User: An arginine on one helix of the target, a HEPN domain-containing protein from Actinomycetes, stands out in a site otherwise rich in prolines and other nonpolar residues. The starting design is an 84-residue minibinder.

Target: MSGPAGADVVRRLLEERRLQSVPADRAAASALLEAAARHLDSALVVADSDPDGAYTMLYDAARKSLAALLQVQGLRATSRGGHVAVQLAIEAQFPDPPPRTAFRPFGRLRTIRNRVEYDPVSPVDSDDVRAEHAAATRMHAMAASLHSDMPPFPA

Starting binder: MEWFSAKMYKNIFITYLKLLYAEKEEGNKKAVEYTLKALEAAAEQVKLSMSDEDRKRIDELIERLKNGDFDDEIKAELIRIVRK

Folding the sequences together gives this model.
Amino acid sequence: MSGPAGADVVRRLLEERRLQSVPADRAAASALLEAAARHLDSALVVADSDPDGAYTMLYDAARKSLAALLQVQGLRATSRGGHVAVQLAIEAQFPDPPPRTAFRPFGRLRTIRNRVEYDPVSPVDSDDVRAEHAAATRMHAMAASLHSDMPPFPA
Amino acid sequence: MEWFSAKMYKNIFITYLKLLYAEKEEGNKKAVEYTLKALEAAAEQVKLSMSDEDRKRIDELIERLKNGDFDDEIKAELIRIVRK
């Protein structure tokens, strides 16, 4: 089956109502990327005193960075699809480096953030936060670089 | 049909180059390691549109970065070549 990378996966997510169509909106995507940048800055401020909070901010930055690309495409995850739908859509559409490499850590970030949210003993320390901050920063930089020229998702 | 353009890969390369230098200044050795690998991947794409001479120069300058040489003139020269 021929077509743009990951188109079949995105169409299936739409059919399953894990993604929804919304107006493609570059200004909204830019706003998401700006918010993500603020989260990255805030995470470093609190990395030593509140590594759990810092990690949550890093994850939100990563999620908003990927969501910005979907917003350019006219796509949004539904409550049914959650953050997994964001991950699946981006992974399928960017099978090659450098974007694949930048986006690959998202799954790990989501898994660890789930543990941070529910585990009474923190699974992360400030060194983990700083390592993941670098990964989230690369994710954000990649999304920012792509979003300017990325076309809407074809109907 | 490729929606990625030479301009897009150049933007990615320059963005990661600037990030690499910022991470070096911060003393974040692990970040430097990962960002350098990403820069190399972007360089492979950028080089597809470059002359043989410019490809060799990019390789030389990236090798200096890999060996720990973060002279500001390396950053400036890489940006100049990529923006040709």
């Amino acid at each position: 089956m021929s077509g743009p990378a990951g188109a079949d996966v995105v169409r299936r997510l739409l059919e399953e109502r894990r993604l929804q169509s919304v107006p493609a909106d570059r200004a909204a995507a830019s706003a998401l990327l700006e918010a993500a940048a603020r989260h990255l800055d805030s995470a470093l401020v609190v990395a030593d005193s509140d590594p759990d909070g810092a990690y949550t901010m890093l994850y939100d930055a990563a999620r908003k960075s990927l969501a910005a690309l979907l917003q350019v495409q006219g796509l949004r995850a539904t409550s049914r699809g959650g953050h997994v739908a964001v991950q699946l859509a981006i992974e399928a559409q960017f099978p090659d480096p450098p974007p694949r490499t930048a986006f690959r850590p998202f799954g790990r970030l989501r898994t660890i953030r789930n543990r941070v949210e529910y585990d009474p003993v923190s699974p992360v320390d400030s060194d983990d936060v700083r390592a993941e901050h670098a990964a989230a920063t690369r994710m954000h930089a990649m999304a920012a670089s792509l979003h300017s020229d990325m076309p809407p998702f074809p109907a | 049909m490729e929606w990625f353009s030479a301009k897009m890969y150049k933007n990615i390369f320059i963005t990661y180059l600037k990030l690499l230098y910022a991470e070096k200044e911060e003393g974040n050795k692990k970040a430097v390691e990962y960002t350098l690998k990403a820069l190399e991947a972007a360089a492979e794409q950028v080089k597809l549109s470059m002359s043989d001479e410019d490809r060799k120069r990019i390789d030389e300058l990236i090798e200096r970065l890999k060996n720990g040489d973060f002279d500001d003139e390396i950053k400036a020269e890489l940006i100049r070549i990529v923006r040709k």

How are swaps judged?

Advisor: Every structure and outcome is computed, not measured, by comparing predicted interfaces. Each trial makes a swap in the template, the best design so far.

User: Binder M8, in helix 1, rests against target D149. How does the M8→Q variant bind compared with the template?

Advisor: It is predicted to bind far more weakly, with no reliable placement on the target. Glutamine is similar in length, so methionine's nonpolar character probably matters.

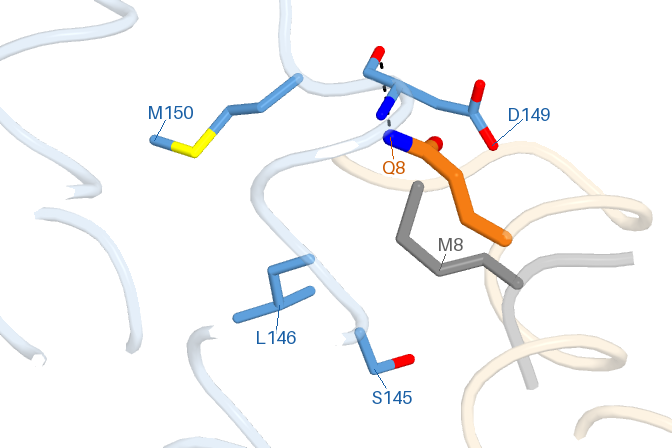
M8→Q, with the old side chain gray, the new one orange, and target S145, L146, D149 and M150 blue. Here and below, any dashes link polar atoms that lie close in one sampled model; a bond that most other predictions lack is treated as absent in the text.

User: Binder Y16, in helix 1, touches target R138, A141 and M142 and hydrogen-bonds to the R138 backbone. Does Y16→E lose affinity?

Advisor: Yes, predicted affinity falls sharply, and the complex becomes uncertain. A charge complementary to arginine apparently cannot replace the ring and its hydroxyl.

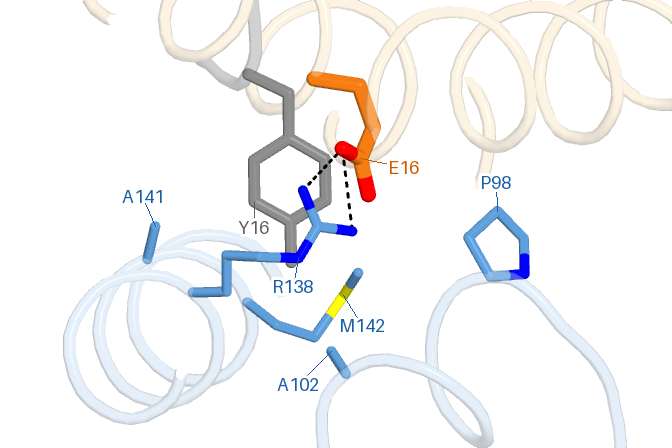
Y16→E beside target P98, A102, R138, A141 and M142.

User: Binder E23, in helix 1, has no consistent target contact. Would E23→I help or hurt?

Advisor: Neither, really, in the prediction. Isoleucine also finds no lasting partner, which may be why. The template stays.

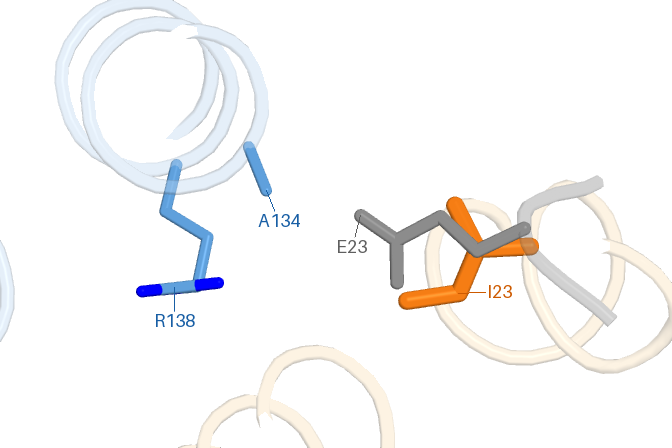
E23→I with target A134 and R138.

User: Binder A31, in helix 2, grazes target A134 and R138. Rate A31→R as positive, negative or null for affinity.

Advisor: Negative, as modelled. The arginine hydrogen-bonds to target H133 and T137 and lies against A134. These added contacts do not explain the decline.

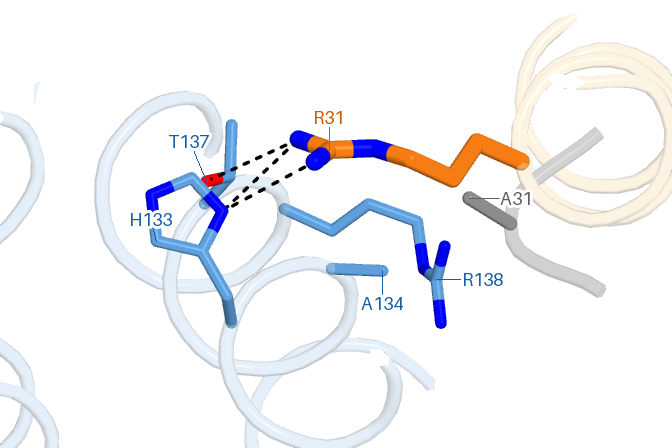
A31→R with target H133, A134, T137 and R138.

User: Binder I12, in helix 1, sits against target M142. Is I12→A worth pursuing?

Advisor: No, it is expected to bind far worse. No dependable arrangement emerges, plausibly because alanine removes much of the nonpolar surface meeting the methionine.

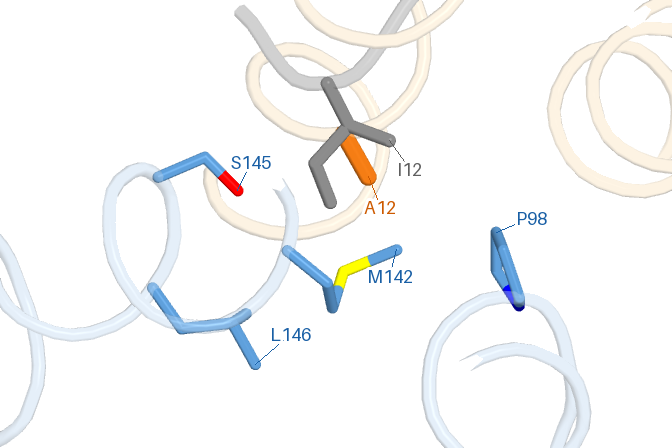
I12→A near target P98, M142, S145 and L146.

User: Assess whether I12→Y, at that same contact with target M142, damages binding.

Advisor: It does; predicted binding suffers badly, and the binder's position is unresolved. With alanine also unfavorable, I infer a space sized for a medium nonpolar side chain.

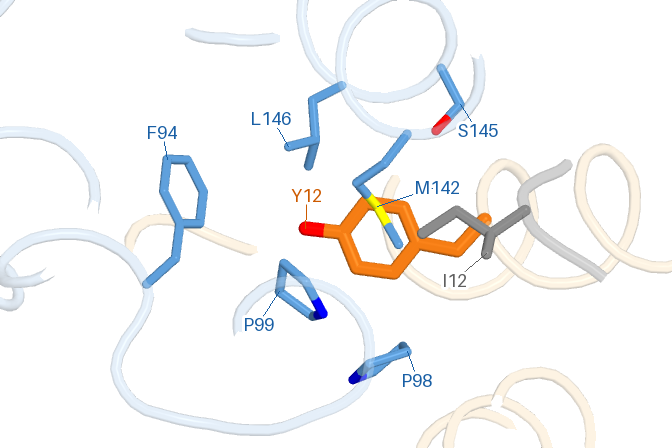
I12→Y among target F94, P98, P99, M142, S145 and L146.

User: Binder T35, in helix 2, brushes target R138. How does T35→S compare with the template?

Advisor: Its modelled binding is weaker. Serine still skims R138, while binder L19 loses that arginine and binder Q45 meets target P98. Threonine's methyl may help set how the helices sit.

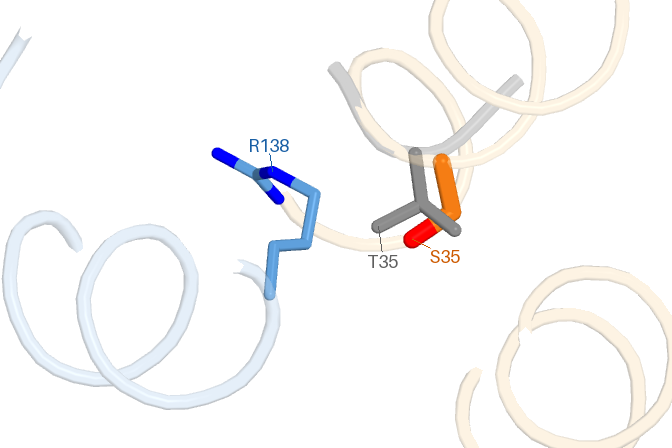
T35→S beside target R138.

User: Binder T15, in helix 1, contacts target A141. Does T15→V lose affinity?

Advisor: Yes, a loss is predicted. Valine has a similar shape and still meets A141, so the hydroxyl may contribute something the contacts do not reveal.

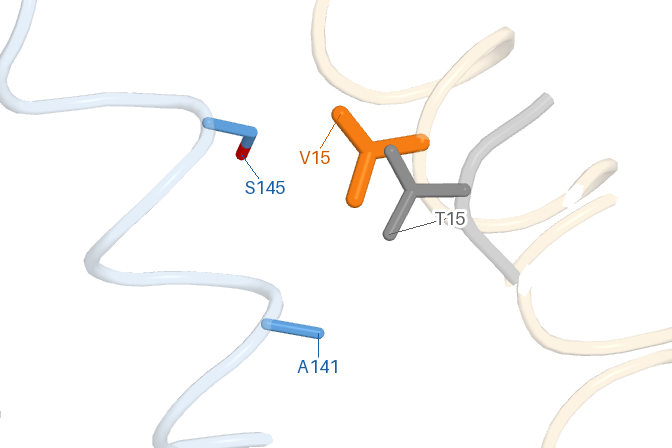
T15→V with target A141 and S145.

User: Back to binder Y16, which lies across target R138, A141 and M142. Would Y16→N help or hurt?

Advisor: It is predicted to hurt greatly, leaving no credible docking. Asparagine can form hydrogen bonds, but probably lacks the reach and surface of tyrosine.

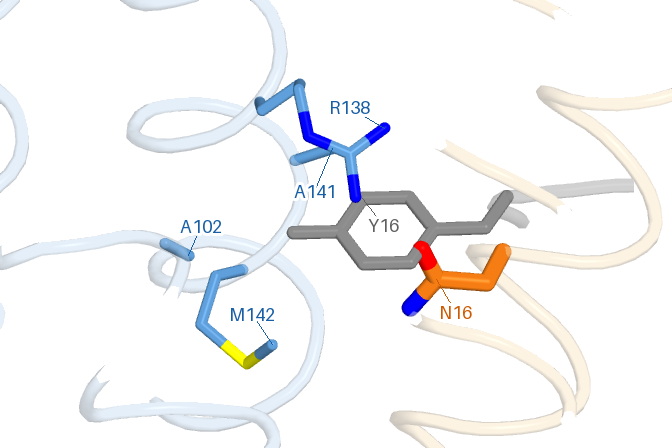
Y16→N near target A102, R138, A141 and M142.

User: Rate Y16→I, replacing that same ring and its bond to the target backbone.

Advisor: Strongly negative for computed affinity, again without a trustworthy complex. Charged, polar and aliphatic replacements all fall short, suggesting that this spot needs tyrosine's long ring, its hydroxyl, or both.

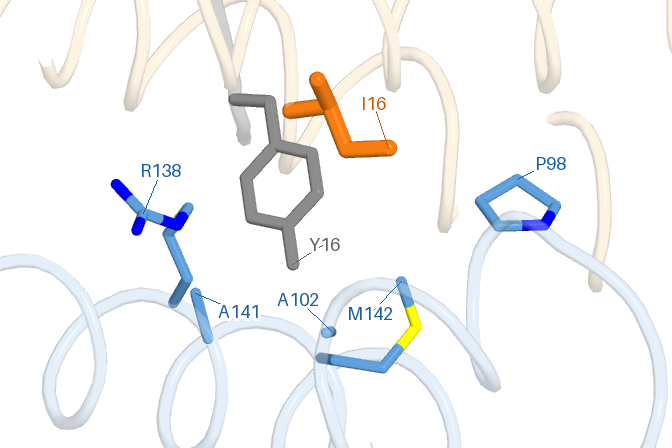
Y16→I with target P98, A102, R138, A141 and M142.

User: Binder A42, in helix 2, only just reaches target P98. Is A42→T worth pursuing?

Advisor: No, predicted binding is worse. Threonine's contact with P98 stays marginal, and binder A41 loses its own. The branched side chain may nudge the helix away.

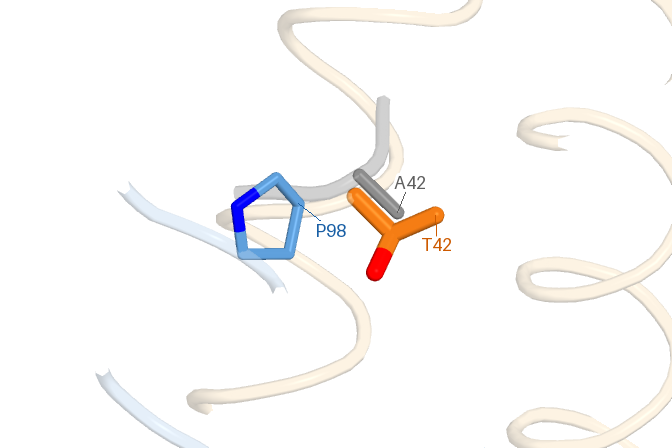
A42→T beside target P98.

User: Assess whether T35→D damages binding, given the binder threonine's light contact with target R138.

Advisor: It does, severely, in the prediction, and no clear binding mode remains. Like serine, aspartate lacks threonine's methyl and branching near the backbone, so shape may matter more than an attractive charge.

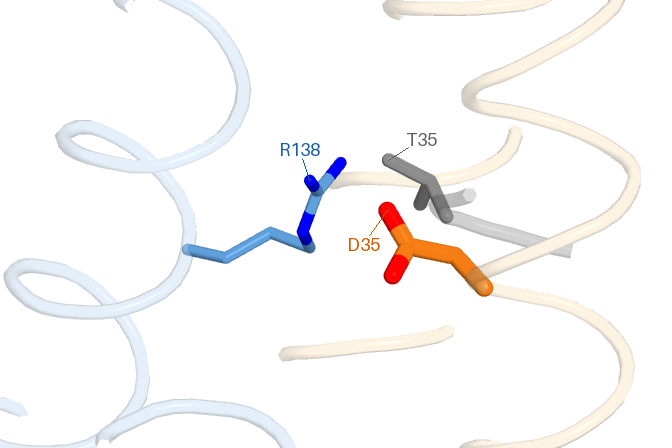
T35→D beside target R138.

User: Binder E23 has no regular partner on the target. How does E23→V compare with the template?

Advisor: It is predicted to bind far more weakly and cannot be placed with confidence. Since the similar isoleucine is tolerated, the contacts offer no explanation.

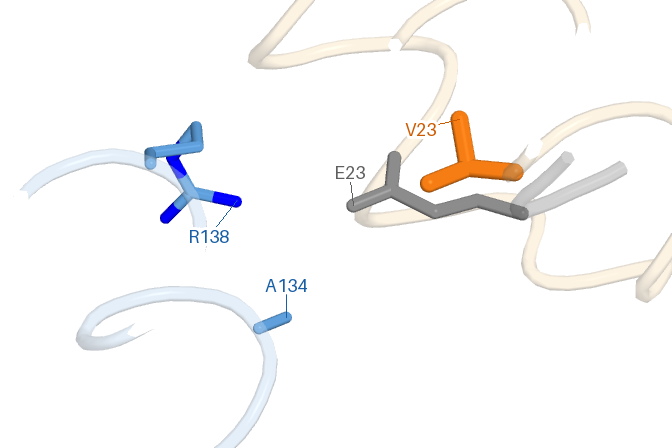
E23→V with target A134 and R138.

User: Binder Y34, in helix 2, leans on target R138. Does Y34→E lose affinity?

Advisor: No, it gains predicted affinity and becomes the template. Glutamate still lies against R138. Its negative charge plausibly suits the arginine, although no salt bridge between them appears.

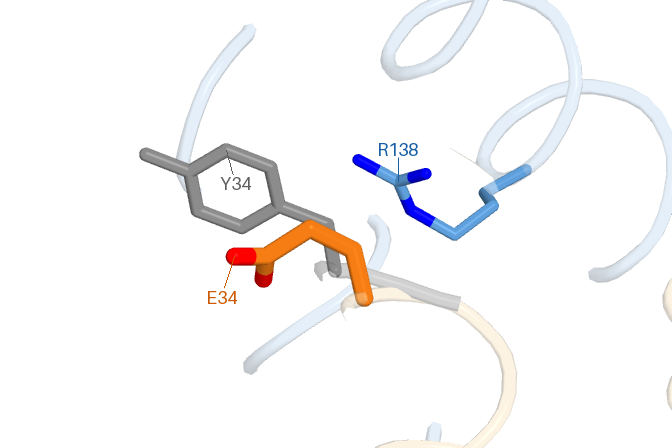
Y34→E beside target R138.

User: On this template, would A42→E help or hurt, where the binder's alanine skims target P98?

Advisor: Hurt, heavily, by the prediction, which finds no convincing complex. Taken with threonine, this suggests little room beside the proline, which also offers nothing to balance a charge.

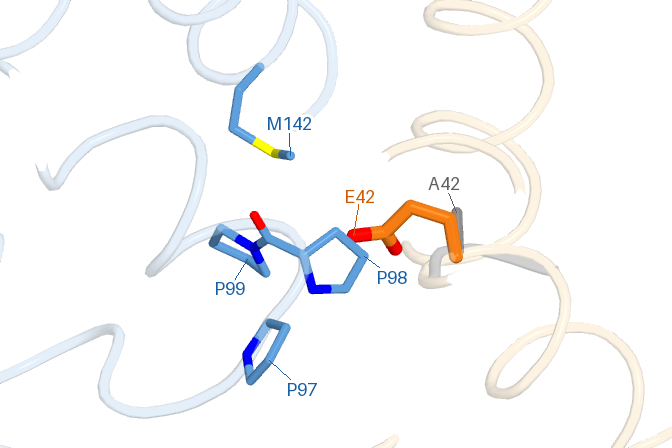
A42→E, laid onto the earlier design's pose, with target P97, P98, P99 and M142.

User: Binder F4, in the loop before helix 1, touches target F94, P99 and L146. Rate F4→I for affinity.

Advisor: Positive, as computed, so it joins Y34→E in the template. Isoleucine keeps only F94, but binder W3 gains target P4 and binder M8 gains target M150. A smaller side chain may let its neighbors settle closer.

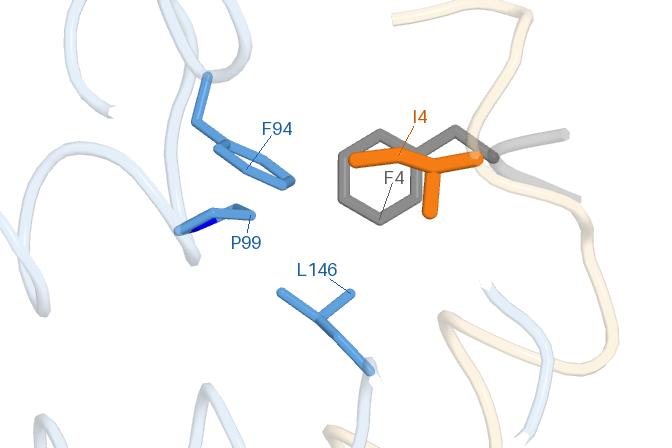
F4→I among target F94, P99 and L146.

User: Binder I12 still meets target M142. Is I12→A worth pursuing on the updated template?

Advisor: No, it is expected to bind worse, though the drop is smaller than before. Alanine retains M142, and binder N11 picks up target S145. The carried swaps may cushion the loss of nonpolar bulk.

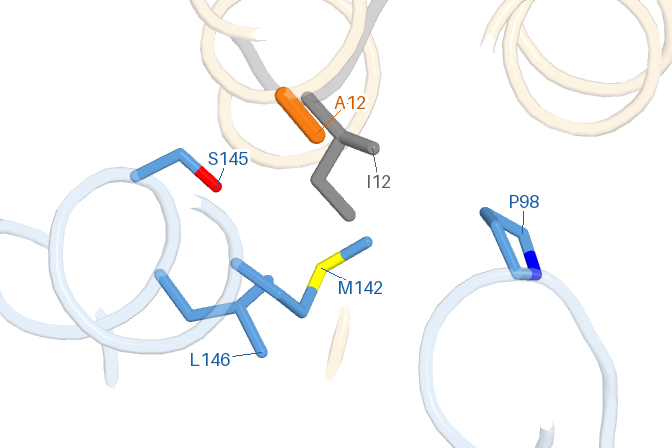
I12→A near target P98, M142, S145 and L146.

User: Binder A38, in helix 2, makes glancing contact with target P98. Assess whether A38→I damages binding.

Advisor: It doesn't; predicted binding improves greatly, and this becomes the template. Isoleucine reaches target T101, A102 and R138, probably filling space that alanine leaves empty. Binder Y16 adds a hydrogen bond to the target's M142 backbone, and binder W3 trades target P4 for L146 and D149. Binder I4 and K7 lose target F94 and D149, respectively.

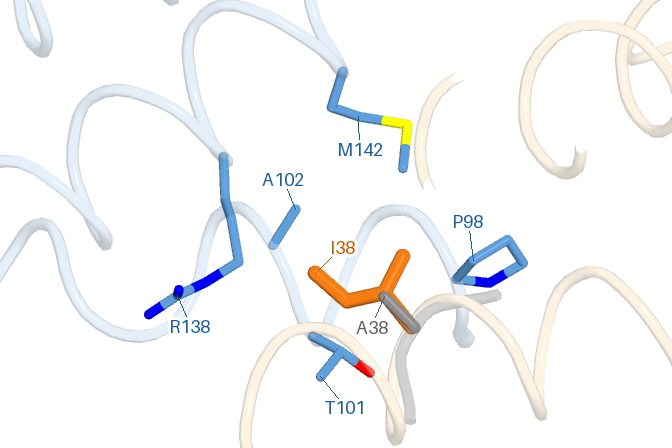
A38→I among target P98, T101, A102, R138 and M142.

User: Which design is best overall?

Advisor: The one carrying F4→I/Y34→E/A38→I. It is predicted to bind far better than the start, with a confidently modelled interface.

Final binder: MEWISAKMYKNIFITYLKLLYAEKEEGNKKAVEETLKILEAAAEQVKLSMSDEDRKRIDELIERLKNGDFDDEIKAELIRIVRK

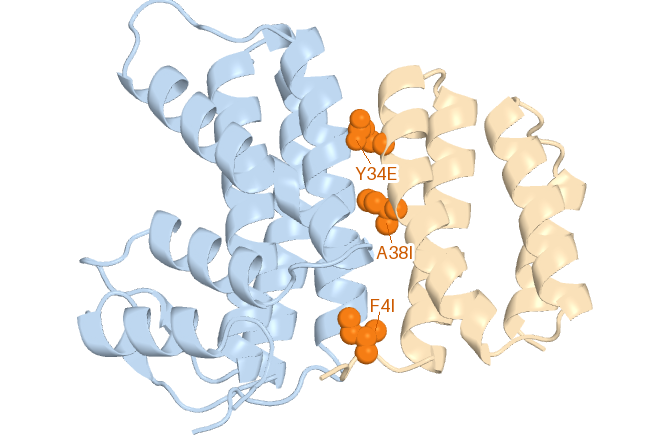
The whole final complex, with the target pale blue, the binder pale orange, and the side chains changed by F4→I/Y34→E/A38→I as orange spheres.

User: What does this target want from a binder?

Advisor: The predictions favor surrounding target R138 with both nonpolar and polar partners. Binder Y16 supplies a ring and hydrogen bonds to the target backbone, while binder I38 adds branched bulk. Glutamate is preferred over tyrosine at binder position 34. In the final model, binder T35 hydrogen-bonds to that arginine and binder E23 forms a salt bridge with it.

Elsewhere they favor well-fitted nonpolar side chains: binder I12 against target M142, binder M8 against target L146 and D149, and isoleucine over phenylalanine at binder position 4. Binder W3 covers the patch around target F94 and M150, and binder Y9 and A41 meet target P98, though no swap tests those three.

They disfavor replacing binder Y16, making position 12 much smaller or larger, putting polar glutamine at 8, or enlarging A42. They also favor keeping threonine at 15 and 35, and avoiding valine at 23 and arginine at 31. Extra hydrogen bonds or an acid near the target's arginine do not by themselves ensure better predicted binding; the side chain apparently has to fit its position too.